# Refining an antibody Fv against a Chryseobacterium HipA subdomain protein

The starting design was an antibody Fv that lay across a helical stretch and the flanking loops of its target, a HipA N-terminal subdomain 1 domain-containing protein from Chryseobacterium. All structures and binding outcomes described here were computed, and none came from an experiment.

Target sequence: MKTKEEQLKIYSAYLPYGLNFQITIGWDNSVIKLDSINCYPSERLILNNNPYYEAKKVKPILYPLDMLTQEIEHEGEKFIPLRKVLEEYHFDLTKMDEKYILSFKEALFEVDMSYKTAQMLLSWHFNIFQLPEDLYINKATLNQKSC

Starting design: VH: EVQLQQSGPELVKPGASVKMSCKASGYTLTSNKMHWVKQKPGQGLEWIGYINLGNGDTKYNEKFKGKATLTSDKSSSTAYMELSSLTSEDSAVYYCARNYLMAYWGQGTLVTVSA VL: DIVMTQSPATLSVTPGDRVSLSCRASQSVGYDLHWYRQKSHESPRLLIKYASILLSGIPSRFSGSGSGSDFTLSINSVEPEDVGVYYCQNGYDNIWTFGSGTKLEIK

Folding the sequences together gives this model.
């Protein structure tokens, strides 16, 4: 479990991008969209000014990093996220083979990542902070269930 | 910040073996690869291989198979390189470097092979 | 294995000069080409990743370009602290290779 300060740092990064959370109370699997984060002097972090959405009672819905090389749909567009990132560096994708793309995926977060790249991944709701599997809901499997 | 601390210089005789260490401290979110790189005096950089500090997997430059052996101790985040059957061609500074892009480097270990 | 050839071997310059260092790969590596500088008695330092992406903390006078097999590192106004040996490097197909190096020195 992450501390209140760590949760604040992670979740606030997604504020401009409407990160979805699933309620983890056993009978309630409702999904909420992040609009605001309320910090209280206690150890409480409350989403959307609603005590029912206390941070420890919800999990973010995120794509695992393995989805960087797979097709996703975001705002009506289907694309492979890593290819979009490479296009922002103005790379000619016709000069890249699969081995190069995989090496770039491994190195994407090494040393530093550009602010623009970070914003793109946050906007697509990627697990950029690498939360362990028990701290988030896998968006890829959730989308399959809705089929 | 990642910091890599290498063991001290070694003076060894031809035919002997030497084992050096590289201790990692600090944290990165990404790669567990620890590379080893050779640099002969006044010459360029030559990749020896890597070891994955998390699972012990290794990969060697074919040139160094049989010459270099990479091992690690997960509990101390320390990588080791042993060089065997030393000759004067093995006299060099040996660096450890961490991550896919070799973003973090140790200070180097000088090995001198002298009769 | 990919052979990386750098030219010139040595480049002697005056502060303020604009310089270009060449790196040629024996086969296409796409953009998997990275630049390091090694100052005298120091470990190498990563300056540019993936041909053209300048690392934070590296002065903006440095830039990189190229793709495939031909790459260039440029310094638009050399300063005395830029002296050292510059290496290109690729990790294509999980094999790490370094170029022969270009020594940059002040006249």
């Amino acid at each position: 479990m992450k501390t209140k300060e760590e949760q604040l740092k992670i979740y606030s990064a997604y504020l401009p991008y409407g990160l979805n959370f699933q309620i983890t109370i056993g009978w309630d699997n409702s999904v909420i969209k992040l609009d605001s984060i309320n910090c209280y002097p206690s150890e409480r972090l409350i989403l959307n000014n609603n005590p029912y959405y206390e941070a420890k009672k919800v999990k973010p819905i995120l794509y695992p990093l393995d989805m960087l090389t797979q097709e996703i749909e975001h705002e009506g567009e289907k694309f492979i996220p890593l290819r979009k990132v490479l296009e922002e560096y103005h790379f000619d994708l016709t000069k890249m083979d699969e081995k190069y793309i995989l090496s770039f995926k491994e190195a994407l977060f090494e040393v530093d990542m550009s602010y623009k790249t970070a914003q793109m991944l946050l906007s697509w709701h990627f697990n950029i902070f690498q939360l362990p599997e028990d701290l988030y809901i896998n968006k890829a499997t959730l989308n399959q269930k809705s089929c | 910040e990642v910091q890599l601390q290498q063991s001290g210089p070694e003076l060894v005789k031809p035919g002997a073996s030497v084992k050096m260490s590289c201790k990692a401290s600090g944290y990165t979110l990404t790669s567990n690869k620890m590379h080893w790189v050779k640099q002969k005096p006044g010459q360029g950089l030559e990749w020896i291989g890597y070891i994955n500090l998390g699972n012990g997997d290794t990969k060697y430059n074919e040139k160094f198979k049989g010459k270099a052996t990479l091992t690690s101790d997960k509990s101390s985040s320390t990588a080791y390189m042993e060089l065997s059957s030393l000759t004067s061609e093995d006299s060099a500074v040996y660096y450890c470097a961490r991550n896919y892009l070799m973003a973090y480097w140790g200070q180097g270990t000088l090995v001198t092979v002298s009769a | 294995d990919i052979v990386m050839t750098q030219s010139p071997a040595t480049l002697s310059v005056t502060p303020g000069d604009r310089v270009s260092l060449s790196c040629r790969a024996s086969q296409s590596v796409g953009y998997d080409l990275h630049w390091y500088r090694q100052k005298s008695h120091e470990s190498p330092r990563l300056l540019i990743k993936y041909a053209s992406i300048l690392l934070s903390g590296i002065p903006s006078r440095f830039s990189g370009s190229g793709s495939g097999s031909d790459f260039t590192l440029s310094i638009n106004s050399v300063e005395p602290e830029d002296v050292g040996v510059y290496y290109c490097q690729n990790g294509y197909d999980n094999i790490w290779t370094f170029g022969s190096g270009t020594k940059l020195e002040i006249k």

Residues are numbered sequentially along each chain, without an antibody numbering scheme.

In CDR-H3, heavy-chain Y100 and L101 rested on the helix bearing target S103, E106 and A107, and their backbones hydrogen-bonded to target E110. Light-chain Y31, Y50, I53 and Y92 covered an aromatic patch comprising target Y89, F91, Y100 and F104. Salt bridges joined heavy-chain K33 to target E106 and light-chain D93 to target K99. Each step was compared with the working design, the best one up to that point.

## Step 1: Heavy-chain L29H, S31N and Y100L; light-chain Y31R

The predicted effect of these substitutions was a far looser hold on the target. Heavy-chain Y100 had hydrogen-bonded to target S103, and light-chain Y31 had lain against target F91 and M96. Losing both rings may have been costly, but the variant could not be placed reliably, so the cause remained open.

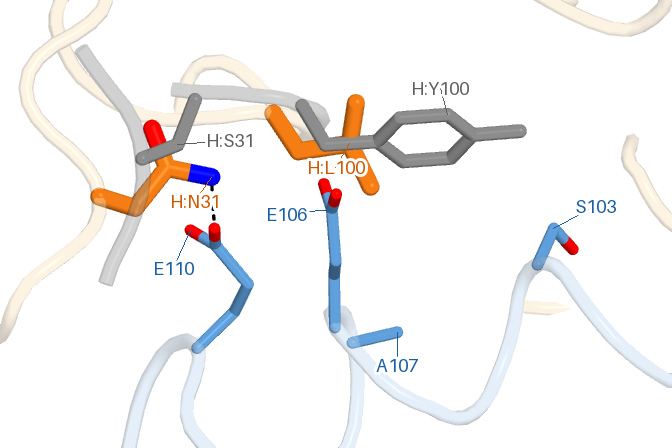
Heavy-chain Y100L and S31N, with old side chains in gray, new ones in orange, and target S103, E106, A107 and E110 in blue. Dashes in these pictures mark polar contacts in a single prediction; the text counts only contacts that most of the models share.

## Step 2: Heavy-chain L101F; light-chain G30E, D32N and Y92H

Where these substitutions were made, predicted affinity fell steeply. Originally, heavy-chain L101 touched target A107, light-chain D32 touched target Y100, and light-chain Y92 hydrogen-bonded to target D97. No dependable structure emerged to show which disturbance mattered.

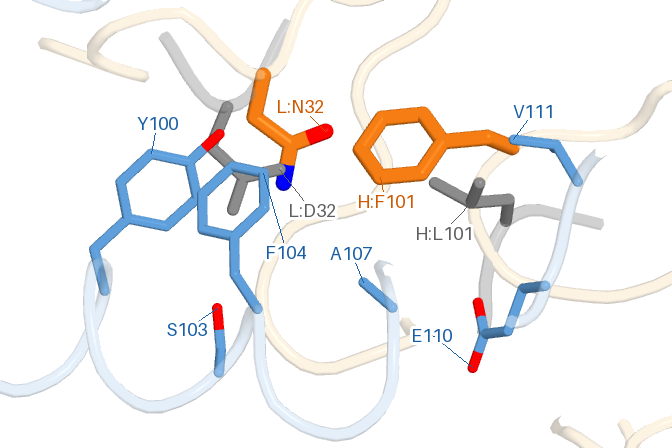
Heavy-chain L101F and light-chain D32N near target Y100, S103, A107 and E110.

## Step 3: Heavy-chain N99V; light-chain S56K

This variant's affinity was estimated to be far below that of the starting design, which remained the working design. Heavy-chain N99 had rested against target E110, while light-chain S56 grazed target D112. A branched valine might have crowded CDR-H3, though the modelled complex was too uncertain to tell.

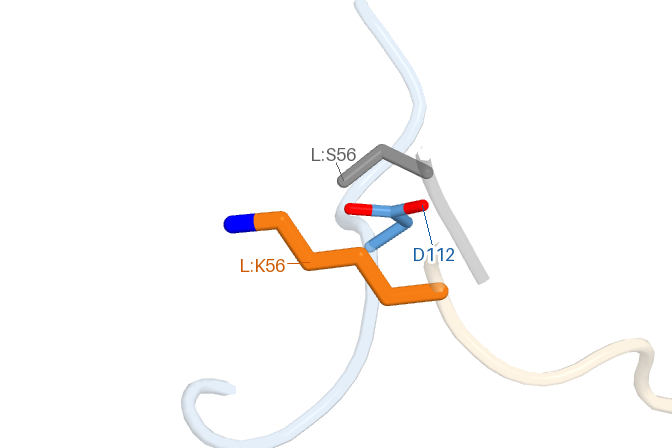
Light-chain S56K beside target D112.

## Step 4: Heavy-chain N99G and Y100K

This pair was predicted to be highly beneficial for binding, and both substitutions entered the working design. Heavy-chain K100 lost the tyrosine's hydrogen bond to target S103 but still lay along target S103, E106 and A107. Heavy-chain G99 hardly reached target E110, yet heavy-chain L101 and A103 now settled against that glutamate, the alanine adding a backbone hydrogen bond.

Glycine may have let the loop fit more closely, while lysine offered a long aliphatic stem and a positive charge to an acidic surface. The step did not separate their contributions.

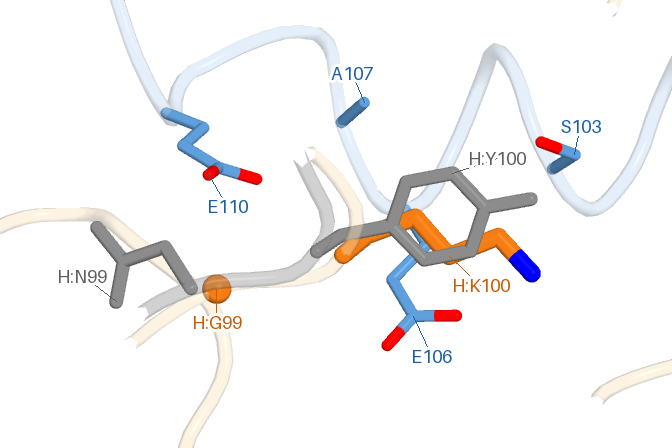
Heavy-chain Y100K and N99G with target S103, E106, A107 and E110.

## Step 5: Heavy-chain G99E; light-chain Y50R

With these substitutions in place, the Fv was expected to bind much worse. Glutamate introduced an acid near target E110, and arginine replaced a ring that had contacted target Y100, F104 and A107. Either could have been unfavorable, but no credible binding arrangement was available to distinguish them.

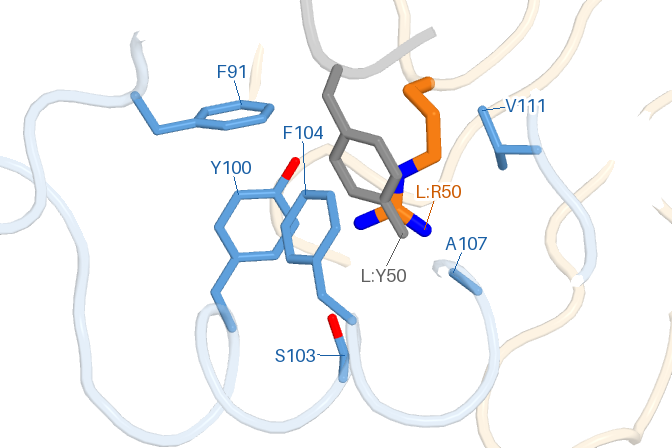
Light-chain Y50R among target F91, Y100, F104 and A107.

## Step 6: Heavy-chain L101V; light-chain D32V

The double valine variant was computed to be a much weaker binder than the working design. Heavy-chain V101 kept its backbone hydrogen bond to target E110 but lost the leucine's packing against target A107 and E110. Light-chain V32 still touched target Y100 but could not replace the aspartate's hydrogen bond to target S103. Heavy-chain A103 also disengaged from target E110. Shorter reach and lost polarity may both have contributed.

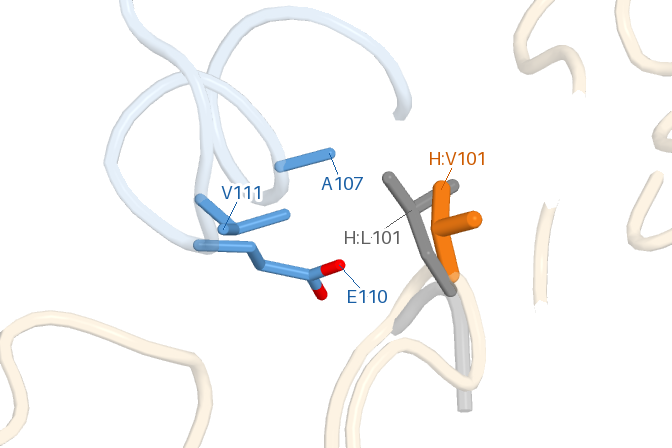
Heavy-chain L101V beside target A107, E110 and V111.

## Step 7: Light-chain Y50W

The modelled effect of light-chain Y50W was a tighter hold, and the substitution was kept. This CDR-L2 tyrosine had hydrogen-bonded to target S103 and the backbone of target F104. Tryptophan gave up those bonds and lay against target F91, S103 and F104, while heavy-chain K100 gained a hydrogen bond to target S103. A broad ring apparently suited this phenylalanine-lined patch more than a hydroxyl did.

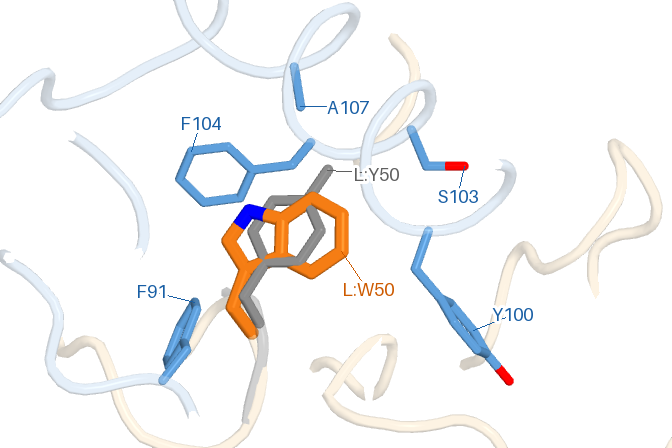
Light-chain Y50W with target F91, Y100, S103, F104 and A107.

## Step 8: Heavy-chain K100D

Where heavy-chain K100D was made, computed affinity dropped sharply. The backbone hydrogen bond to target E110 survived, but the packing along the helix and the bond to target S103 disappeared. The short aspartate also put a negative charge near target E106, from which heavy-chain S31 detached. This single substitution showed that the side chain mattered, probably through both length and charge.

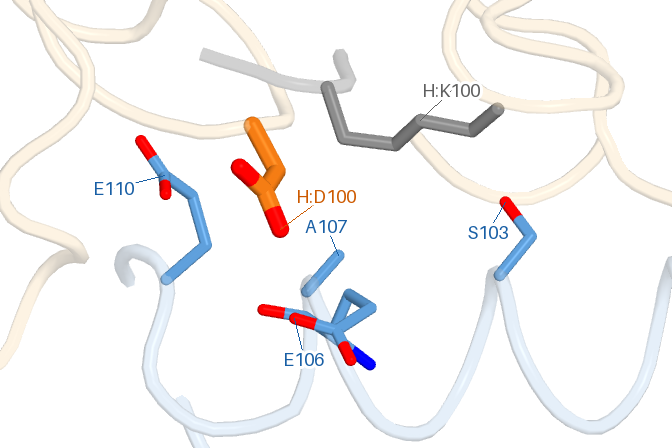
Heavy-chain K100D beside target S103, E106, A107 and E110.

## Step 9: Light-chain K49R

The light-chain K49R variant's affinity was estimated to be close to that of the working design, so lysine stayed. This framework residue had hydrogen-bonded to the backbone of target V111 and D112. Arginine kept the bond to target D112, added a salt bridge there and leaned on target V111. However, heavy-chain A103 and light-chain L55 lost contact with that valine, perhaps cancelling the gain.

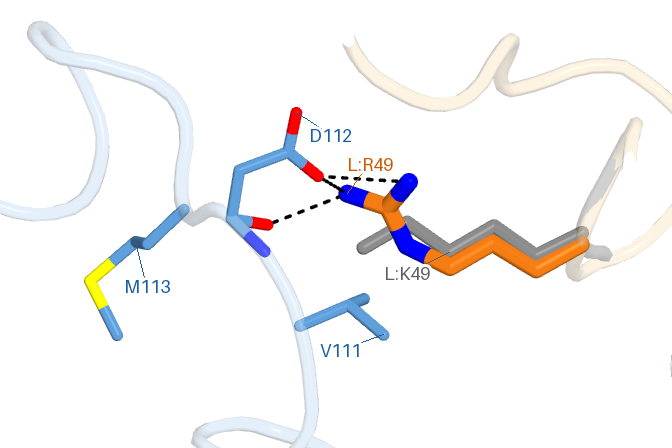
Light-chain K49R near target V111, D112 and M113.

## Step 10: Light-chain Y31I and Y92W

These substitutions were predicted to be detrimental to binding. Light-chain I31 still met target F91 and M96 but lost the tyrosine's packing on target D92 and its hydrogen bond to that residue's backbone. Light-chain W92 likewise stayed against target K99 and Y100 without bonding to target D97. Both sites seemed to reward tyrosine's combination of ring and hydroxyl, although neither was tested alone.

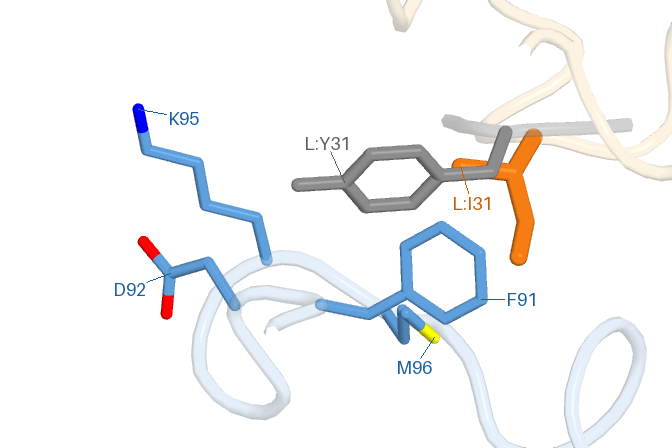
Light-chain Y31I with target F91, D92, K95 and M96.

## Step 11: Heavy-chain L29G and L101W; light-chain Y31F and S52G

With this set in place, the Fv was expected to bind far worse. Heavy-chain L29 had contacted target F109 and Q130, and heavy-chain L101 had fitted against target A107 and E110, where tryptophan may have been too bulky. Light-chain Y31F also removed a hydroxyl near target D92. Without a trustworthy model of the complex, the loss could not be assigned.

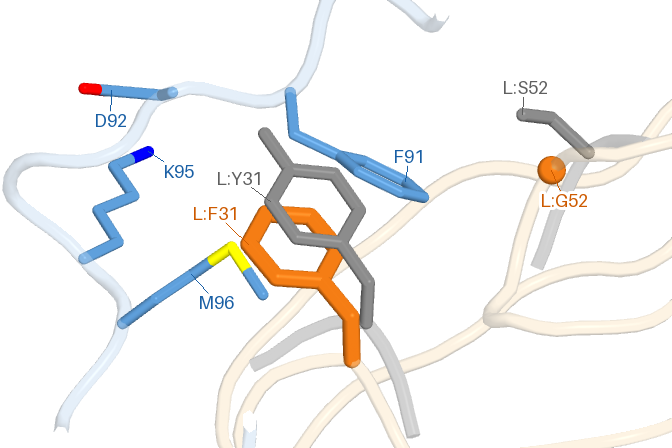
Light-chain Y31F and S52G near target F91, D92, K95 and M96.

## Step 12: Heavy-chain A103N; light-chain S56Y

This variant was modelled as a weaker binder than the working design. Heavy-chain A103 had nestled against target E110 and V111, and light-chain S56 had by now formed hydrogen bonds to target D112. Both larger replacements only skimmed those partners, suggesting that small side chains fitted this target loop better.

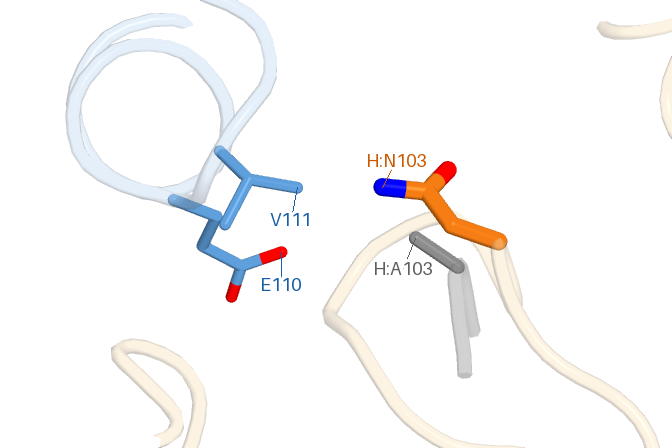
Heavy-chain A103N beside target E110 and V111.

## Step 13: Heavy-chain L29Y and G99A; light-chain D32T and L55Y

The predicted effect of this combination was a much looser hold. Heavy-chain Y29 found no stable partner in place of target F109 and Q130, and light-chain T32 largely withdrew from target Y100. Heavy-chain A99 and light-chain Y55 behaved much like their predecessors. Salt bridges appeared from heavy-chain K100 to target E106 and from light-chain K49 to target D112, but apparently did not offset the losses, which included hydrogen bonds to target S103 and E106.

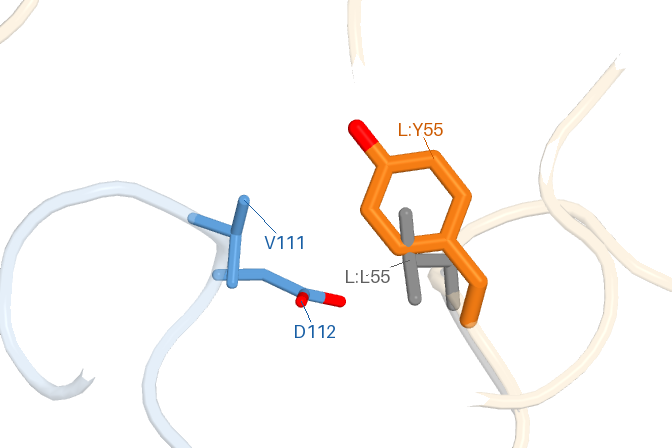
Light-chain L55Y with target V111 and D112.

## Step 14: Heavy-chain G99D and L101V; light-chain Y31F and D93G

Where these substitutions were made, modelled affinity declined greatly. Heavy-chain D99 pressed a like charge against target E110, and heavy-chain V101 again lost the leucine's packing. Light-chain F31 retained its ring contacts but not the hydrogen bond to the backbone of target D92, while light-chain G93 forfeited the salt bridge to target K99. Any of these could have contributed.

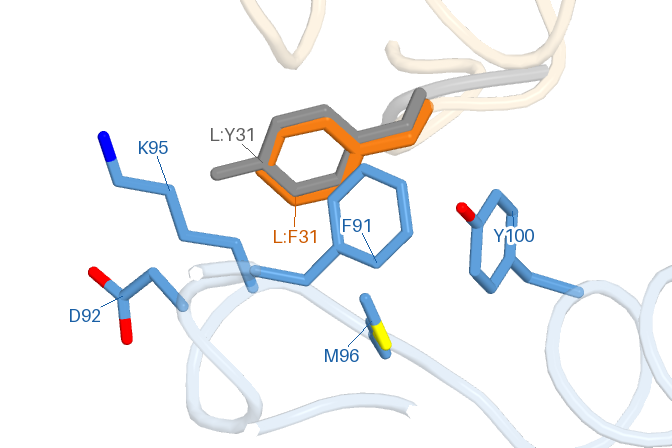
Light-chain Y31F among target F91, D92, M96 and Y100.

## Step 15: Light-chain W50Y and L55I

This variant's affinity was estimated to be lower than that of the working design. The restored light-chain Y50 hydrogen-bonded to target S103 again, while heavy-chain K100 lost its own bond to that serine. Light-chain I55 touched target V111 but no longer target D112. The result agreed with the preference for tryptophan in step 7, though isoleucine may have shared the cost.

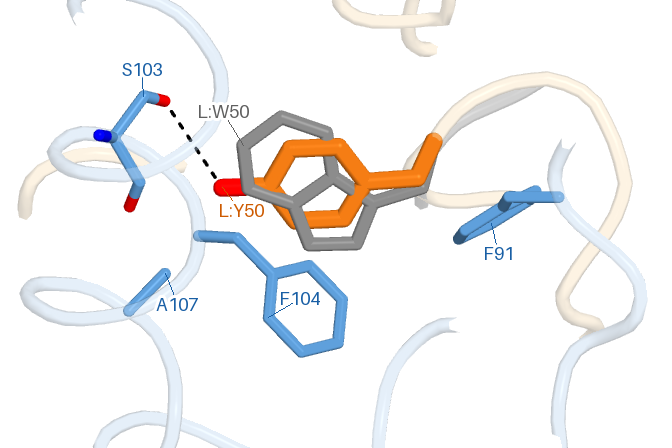
Light-chain W50Y beside target F91, S103, F104 and A107.

## Step 16: Heavy-chain L29S; light-chain G30S, D32E and S52Q

These substitutions were predicted to benefit binding, and all were carried forward. Heavy-chain S29 traded packing on target F109 and Q130 for a hydrogen bond to the backbone of target F109. Light-chain S30 bonded to the backbone of target K95 and rested on target Y100, while light-chain E32 exchanged contact with target Y100 for a bond to target S103. Light-chain Q52 reached the backbone of target Y89 and lay against target F91, which serine had only brushed.

CDR-H3 gave up some contact with target E110. The new polar interactions presumably outweighed that loss, but no single substitution could be credited.

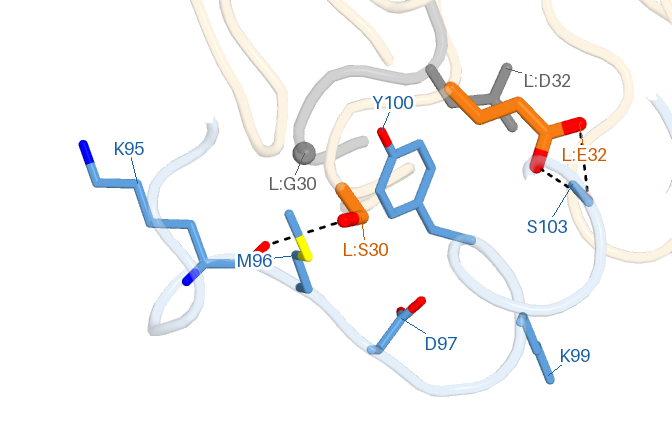
Light-chain G30S and D32E with target K95, K99, Y100 and S103.

## Step 17: Heavy-chain S29Y

With heavy-chain S29Y in place, the Fv was expected to bind about equally well, and serine was retained. Tyrosine abandoned the bond to target F109 for contacts with target F129 and Q130, while CDR-H3 recovered its lost contacts with target E110. This CDR-H1 position therefore appeared tolerant, hinting that the large loss in step 13 had arisen from other substitutions.

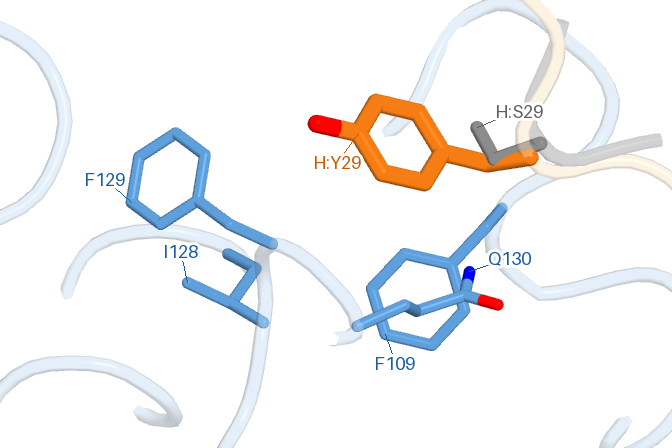
Heavy-chain S29Y near target F109, I128, F129 and Q130.

## The resulting design

The best design was that of step 16, predicted to bind far better than the start through a confidently modelled interface. It carried heavy-chain L29S, N99G and Y100K, together with light-chain G30S, D32E, Y50W and S52Q.

Final sequence: VH: EVQLQQSGPELVKPGASVKMSCKASGYTSTSNKMHWVKQKPGQGLEWIGYINLGNGDTKYNEKFKGKATLTSDKSSSTAYMELSSLTSEDSAVYYCARGKLMAYWGQGTLVTVSA VL: DIVMTQSPATLSVTPGDRVSLSCRASQSVSYELHWYRQKSHESPRLLIKWAQILLSGIPSRFSGSGSGSDFTLSINSVEPEDVGVYYCQNGYDNIWTFGSGTKLEIK

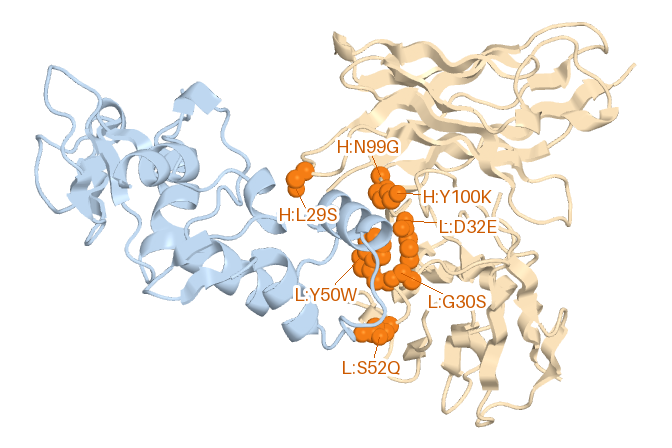
The final complex, with the target in pale blue, the Fv in pale orange and the side chains that differ from the start as orange spheres.

## What this target wanted from a binder

Along target S103, E106, A107 and E110, the predictions favored a long, positive lysine at heavy-chain position 100, flanked by glycine at 99 and leucine at 101. Aspartate in place of that lysine was strongly disfavored. Every variant that replaced the glycine or leucine also fared badly, though always alongside other substitutions.

Over target F91 and F104, the predictions favored tryptophan at light-chain position 50, the only gain traced to a single substitution. Grouped changes supported light-chain tyrosines at 31 and 92, facing target D92 and D97, and light-chain acids at 32 and 93, facing target S103 and K99. They also supported polar side chains at light-chain positions 30 and 52 that could reach the target's backbone.

Near target V111 and D112, the predictions leaned toward small residues at heavy-chain position 103 and light-chain position 56. Heavy-chain position 29 accepted serine or tyrosine, and light-chain position 49 accepted lysine or arginine, with no net reward for an added salt bridge. The changes to avoid were acids facing target E106 or E110, shorter side chains where CDR-H3 met the helix, and removal of the light-chain groups that bonded to target D92, D97 and K99.